The target was a ChrR-like cupin domain-containing protein from Alphaproteobacteria, possibly a single domain of the full protein. Its site spanned several strands and the neighboring helices and loops, and the binder was a 93-residue helical miniprotein.

Target sequence: MPPPPRQWLEPEWEQVAAGIECKLLATDIERHRVSMLVRLAPGASYPAHTHAGAEELHLLDGELWIDERKLSPGDYNYGAPGASDQRVWSETGCTCVLVTSTKDMLR

Starting binder sequence: GSPVLRFYRFMMRTARKAEAGELSDEEFLEFLKALYAILAMGVDGMSEEDREFLRENHDEFEEGMRKIFATRPDNAPAQVLRVHFKQLLREAN

Predicted structure:
Amino acid sequence: MPPPPRQWLEPEWEQVAAGIECKLLATDIERHRVSMLVRLAPGASYPAHTHAGAEELHLLDGELWIDERKLSPGDYNYGAPGASDQRVWSETGCTCVLVTSTKDMLR
Amino acid sequence: GSPVLRFYRFMMRTARKAEAGELSDEEFLEFLKALYAILAMGVDGMSEEDREFLRENHDEFEEGMRKIFATRPDNAPAQVLRVHFKQLLREAN
């Protein structure tokens, strides 16, 4: 965007995996952090992965399983740097806010 | 030399390998590192000549990125970088 304090224009949803979309909200490359909305379609899943940095997730709508833990709207999950999730999935679909490392792809 | 021009040439070579079905995981990772460096520079860190190059070659950048990232459609962390670059191209316009 040409400079804020311009109108903030909402990003579009972009596919990032089968059944998984994101909207980039804020990126701080110097601190290696990104904030995004993430949406899973019903039945979508993401396999085992390891966090390069701390990962914070707030569930806004729907339901989400992180390994054996089921989240409901309002729930929070923290993934420490180096921690692994074996499976993240939603039966009915969900939307969450994710604040995580911009370096996860370098693992 | 121009970091944006070097990235463009690297992207074009990488895209040709991707189209040929010959892009290895190591080569994909090296491209991601180069992309990360461009994103870290940001539009504000570029010369006006480099910004103009992005604008003049907008479609070529989008197509090159599409070819490369189509080879790993489910690598969500990598795809997030592609989305970030799409935003960077919009900022350059």

All structures were computed, as was every verdict on whether a swap strengthened, weakened or preserved binding; nothing was measured. Each mutant carried one binder swap and was compared with the best design so far, from which it was made.

## Mutant 1: Gln79Lys

Gln79, in binder helix 4, rested against target Val16. Lysine here was expected to hurt binding. It still touched Val16, but binder Asp74 lost its hydrogen bond to the target Ala18 backbone, a possible cause. Binder Leu32 and Tyr36 also shifted from target Met105 to Leu106, and binder Asn75 gained a hydrogen bond to the target Arg107 backbone.

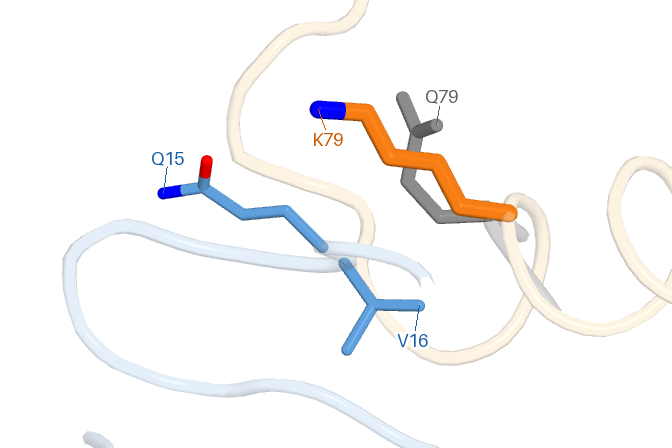
Gln79Lys, with the old side chain in gray, the new one in orange and target Gln15 and Val16 in blue. In every panel, a dashed line is a polar contact in that particular model; only those that persist from model to model count as bonds in the text.

## Mutant 2: Tyr36Trp

Tyr36, in binder helix 2, lay against target Ile29, Thr102, Lys103 and Met105 and hydrogen-bonded to His32 and Thr102. The tryptophan mutant was inferior by the score. Its larger ring touched target Ile29, His32 and Leu106 but made neither hydrogen bond, suggesting that bulk could not replace the tyrosine hydroxyl.

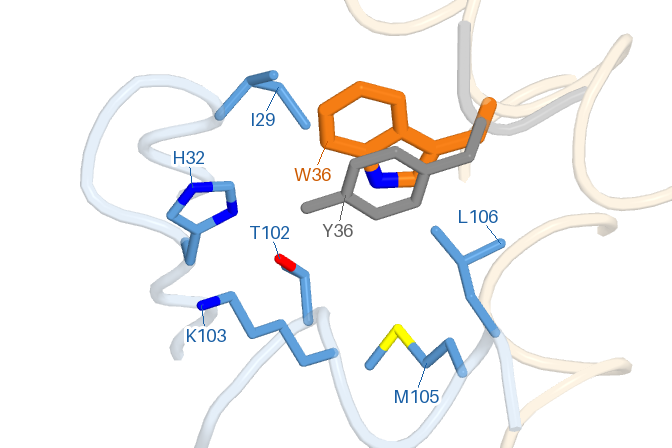
Tyr36Trp among target Ile29, His32, Thr102, Lys103, Met105 and Leu106.

## Mutant 3: Glu62Leu

Glu62, in binder helix 3, had no lasting contact with the target. The swap to leucine was expected to help and was carried forward. Leu62 made no lasting contact either. Binder Leu32 and Tyr36 moved from target Met105 to Leu106, binder Asn75 bonded to the target Arg107 backbone, and binder Pro77 left target Asp104. Most of these shifts also occurred with Gln79Lys, so they do not readily explain the gain. Leucine may have stabilized the binder's own fold.

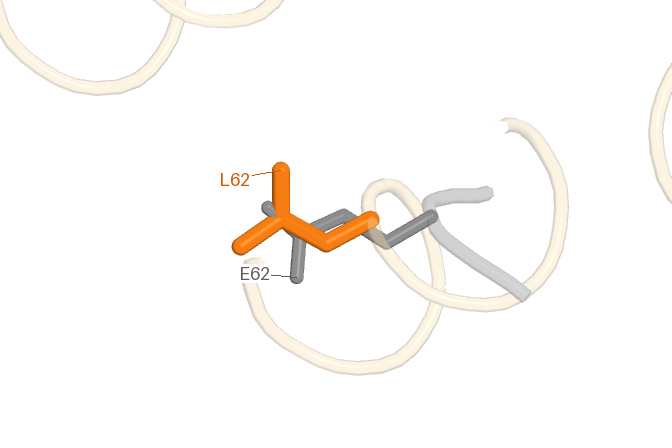
Glu62Leu, with no target residue near enough to be drawn.

## Mutant 4: Arg82Ser

Binder Arg82 reached from helix 4 to hydrogen-bond with the backbone of target Gln15. By the score, serine was inferior. It was probably too short to span that gap, and the bond disappeared. Binder Lys86 also stopped packing against target Glu14, and binder Arg90 lost its hold on target Leu9 and Glu10.

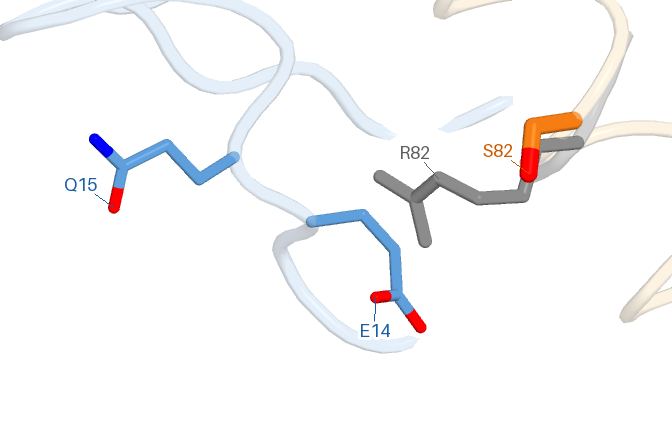
Arg82Ser beside target Glu14 and Gln15.

## Mutant 5: Asp74Leu

Asp74, in the binder loop before helix 4, hydrogen-bonded to the backbone of target Ala18. Replacing it with leucine was expected to hurt. Leu74 found no stable partner on the target and other contacts were unchanged, pointing to the lost bond, which a hydrocarbon side chain cannot form.

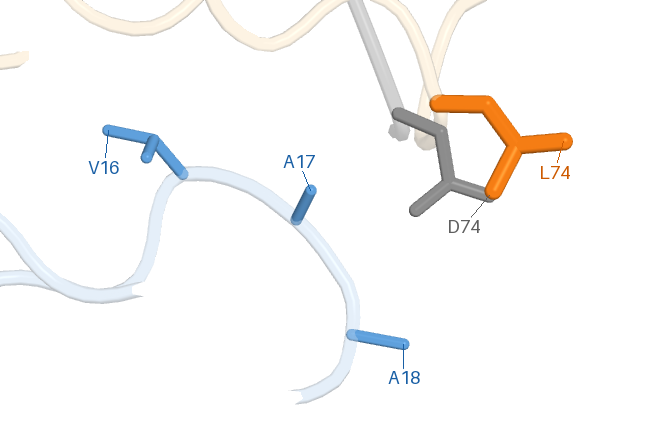
Asp74Leu near target Val16, Ala17 and Ala18.

## Mutant 6: Tyr36Ile

In the best design so far, binder Tyr36 touched target Ile29, Thr102 and Leu106 and hydrogen-bonded to His32 and Thr102. Isoleucine was far inferior by the score. It retained only the Leu106 contact, while binder Leu32 lost target Leu106 and binder Asn75 and Pro77 lost target Arg107. Removing both ring and hydroxyl apparently loosened the grip on the target's C-terminal end as well.

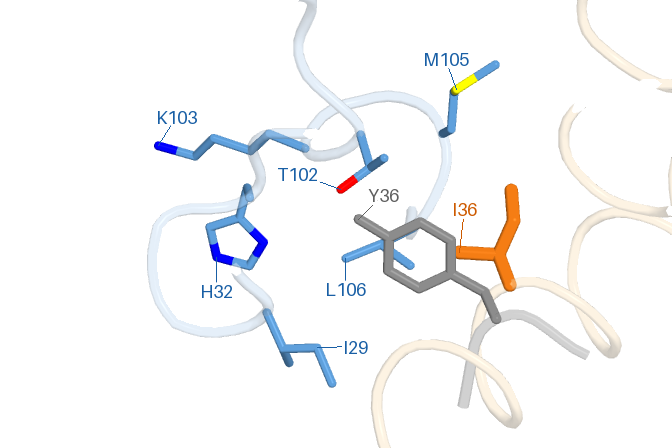
Tyr36Ile with target Ile29, His32, Thr102, Lys103, Met105 and Leu106.

## Mutant 7: Gln87His

Gln87, in binder helix 4, only grazed target Leu9 and Pro11. Histidine scored about the same and was not kept. It settled against target Leu24, but binder His84 lost target Ile29 and binder Arg90 lost its bond to the target Glu10 backbone. Gain and losses may have cancelled.

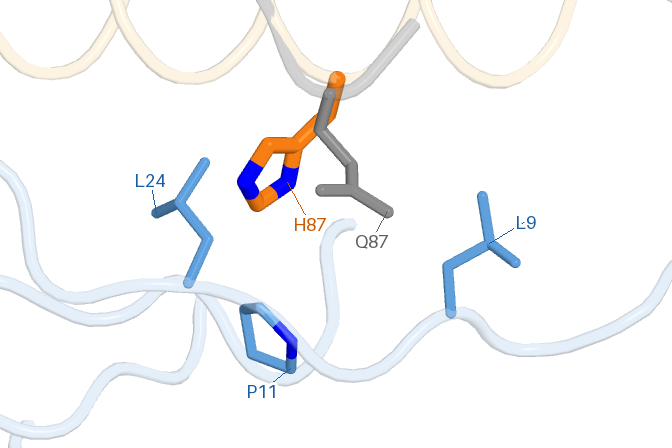
Gln87His near target Leu9, Pro11 and Leu24.

## Mutant 8: Ala76Glu

Ala76, early in binder helix 4, nestled against target Val16 and Tyr46. Glutamate was expected to hurt binding. Both contacts survived, and binder Tyr36 and His84 even gained packing elsewhere. The likely cost was placing a larger, polar group on a mostly nonpolar patch suited to a methyl group.

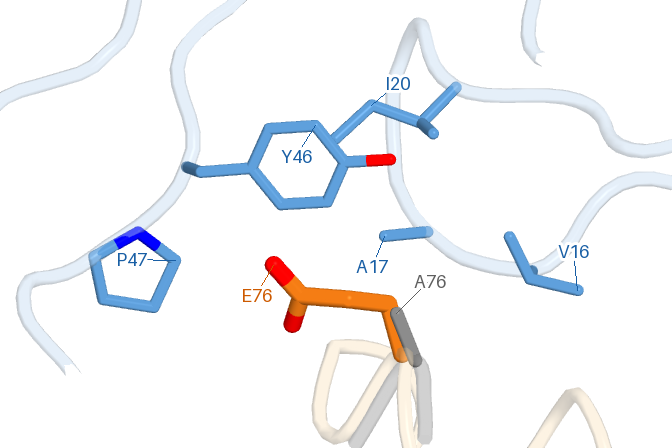
Ala76Glu facing target Val16, Ala17, Ile20, Tyr46 and Pro47.

## Mutant 9: Val43Asp

Val43, in a binder loop, leaned on target Arg6. Aspartate was expected to make little difference and was not adopted. Despite its complementary charge, it merely brushed target Arg6 and the adjacent Pro5, and binder Asp44 lost its salt bridge to Arg6. These contacts seemed to contribute little.

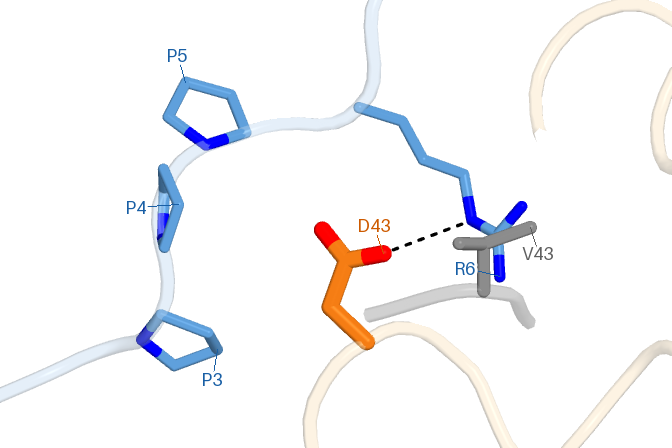
Val43Asp near target Pro3, Pro4, Pro5 and Arg6, with the old binder overlaid on the new pose.

## Mutant 10: Leu81Phe

Leu81, in binder helix 4, sat against target Met105. The phenylalanine mutant proved inferior by the score. The ring reached target Thr102 as well as Met105, but binder Leu32 lost target Leu106, and binder Asn75 and Pro77 lost target Arg107. The added bulk may have displaced the target's tail.

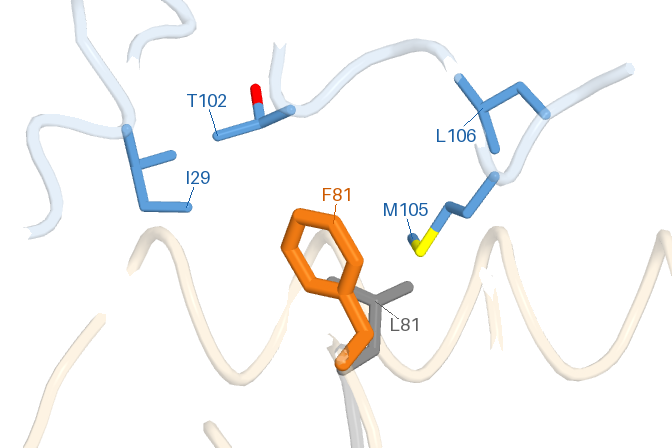
Leu81Phe among target Ile29, Thr102, Met105 and Leu106.

## Mutant 11: Ala76Asn

Asparagine replaced binder Ala76, whose methyl group met target Val16 and Tyr46. This swap was expected to hurt greatly. Asn76 kept both neighbors and added target Ala17. As with glutamate, a larger polar group probably fitted poorly and was costly to shield from water, although the contacts do not explain why asparagine fared worse.

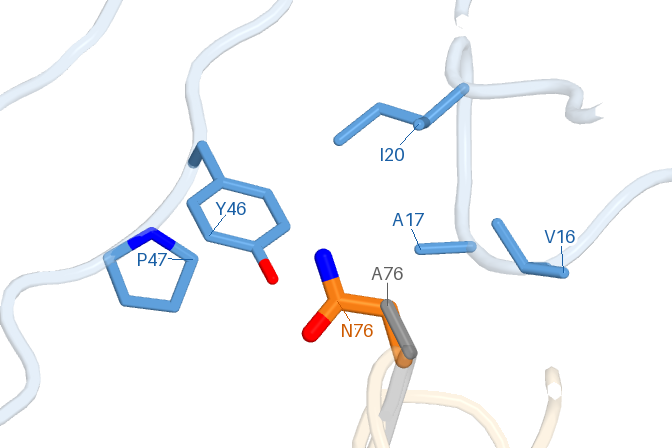
Ala76Asn facing target Val16, Ala17, Ile20, Tyr46 and Pro47.

## Mutant 12: Asp74Asn

Binder Asp74, hydrogen-bonded to the target Ala18 backbone, was swapped for its neutral amide counterpart. The two were comparable by the score, and aspartate stayed. Asparagine preserved the bond that leucine had lost, suggesting that hydrogen bonding mattered here more than charge.

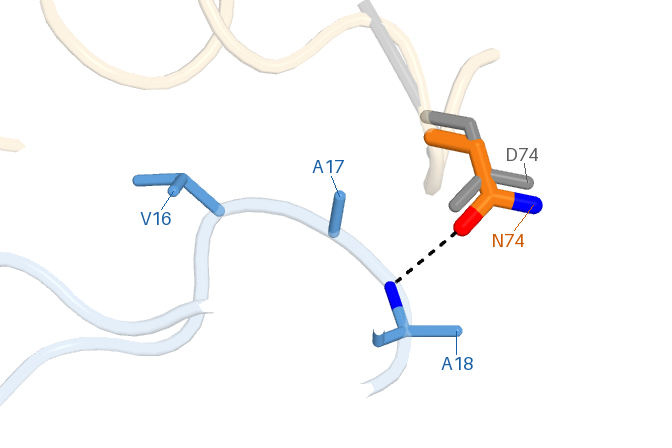
Asp74Asn beside target Val16, Ala17 and Ala18.

## Mutant 13: Asn75Trp

Binder loop residue Asn75 hydrogen-bonded to the backbone of target Arg107. Tryptophan in its place was expected to hurt. It lay against Arg107 without that bond, while binder Leu29 and Leu32 lost target Leu106 and binder Pro77 lost Arg107. The large ring probably disturbed the seating of the target's tail.

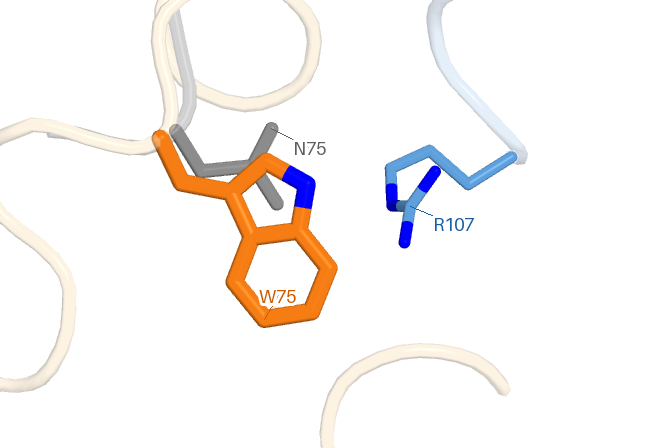
Asn75Trp next to target Arg107.

## Mutant 14: Pro77Lys

Pro77, in binder helix 4, touched target Met105 and Arg107. Lysine left predicted binding about unchanged and was not retained. It kept those neighbors, added target Tyr46, His49 and Asp104, and formed a salt bridge with target Glu55. The cost of immobilizing and partly burying a flexible, charged chain may have offset these gains.

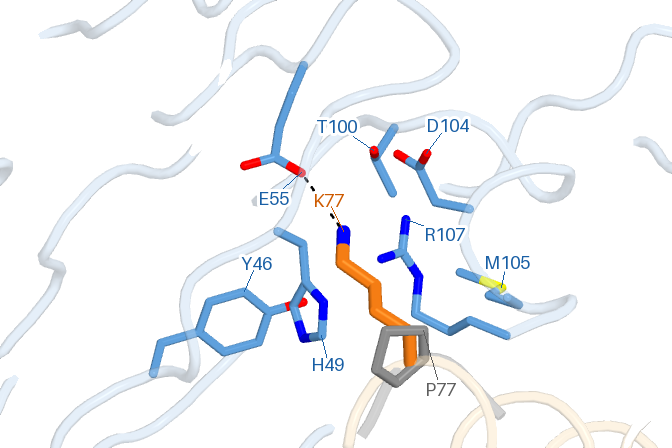
Pro77Lys among target Tyr46, His49, Glu55, Asp104, Met105 and Arg107.

## Mutant 15: Tyr36Asn

Asparagine replaced binder Tyr36, which contacted target Ile29, Thr102 and Leu106 and bonded to His32 and Thr102. The result was inferior by the score. Asn36 made no lasting target contact, and binder Leu32, Asn75 and Pro77 lost contacts with the target's tail. Polarity without tyrosine's reach appeared insufficient. The contacts leave unexplained why isoleucine was more damaging.

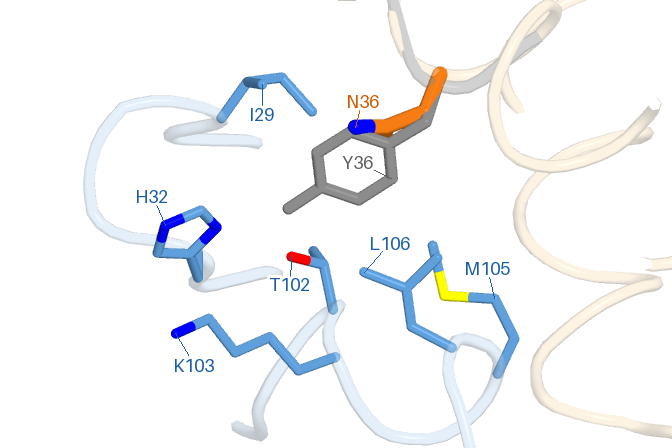
Tyr36Asn with target Ile29, His32, Thr102, Lys103, Met105 and Leu106.

## Mutant 16: His84Met

His84, in binder helix 4, lay against target Leu24, Thr27 and Ile29. Methionine was superior by the score and was kept. It retained Leu24 and Thr27 and exchanged Ile29 for target Val34 and Met105. Binder Gln87 gained packing against target Pro11, although binder Asp44 and Arg90 lost their polar links to target Arg6 and Glu10, respectively. A flexible, nonpolar chain probably filled this largely hydrophobic patch better than a polar ring.

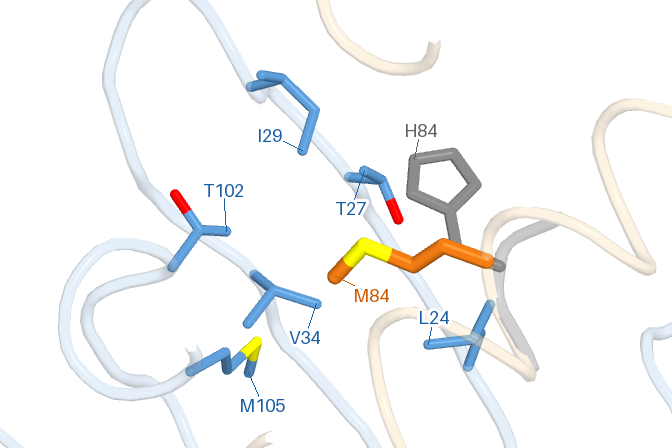
His84Met among target Leu24, Thr27, Ile29, Val34, Thr102 and Met105.

## What the predictions favored

The best design overall, Glu62Leu+His84Met, was far superior to the starting binder by the score, and its interface was predicted with confidence.

Final binder sequence: GSPVLRFYRFMMRTARKAEAGELSDEEFLEFLKALYAILAMGVDGMSEEDREFLRENHDEFLEGMRKIFATRPDNAPAQVLRVMFKQLLREAN

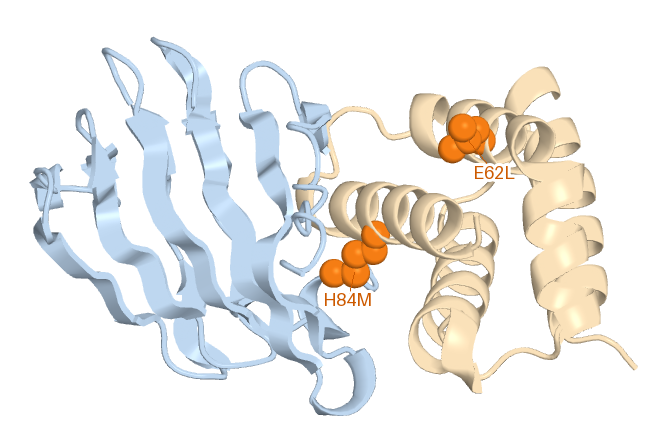
The final complex, with the target in pale blue, the binder in pale orange and the Glu62Leu+His84Met side chains as orange spheres.

Binder helices 2 and 4 carried the modelled interface. On helix 2, the predictions favored tyrosine at position 36, combining ring packing with hydrogen bonds to target His32 and Thr102, while nearby leucines covered target Ile29 and Leu106. On helix 4, they favored a small alanine at 76, leucine at 81 and a flexible, nonpolar methionine at 84, with Val80 and Val83 completing the hydrophobic face.

Around this core, they favored side chains that hydrogen-bonded to the target backbone: aspartate or asparagine at binder position 74, asparagine at 75 and arginine at 82. Glutamine was preferred to lysine at 79 and, away from the interface, leucine to glutamate at 62. The swaps tried at 43, 77 and 87 were tolerated without benefit. The predictions argued against replacing binder Tyr36, putting larger polar residues at 76, giving up the backbone bonds made by 74, 75 and 82, or crowding the target's tail with aromatic rings at 75 or 81.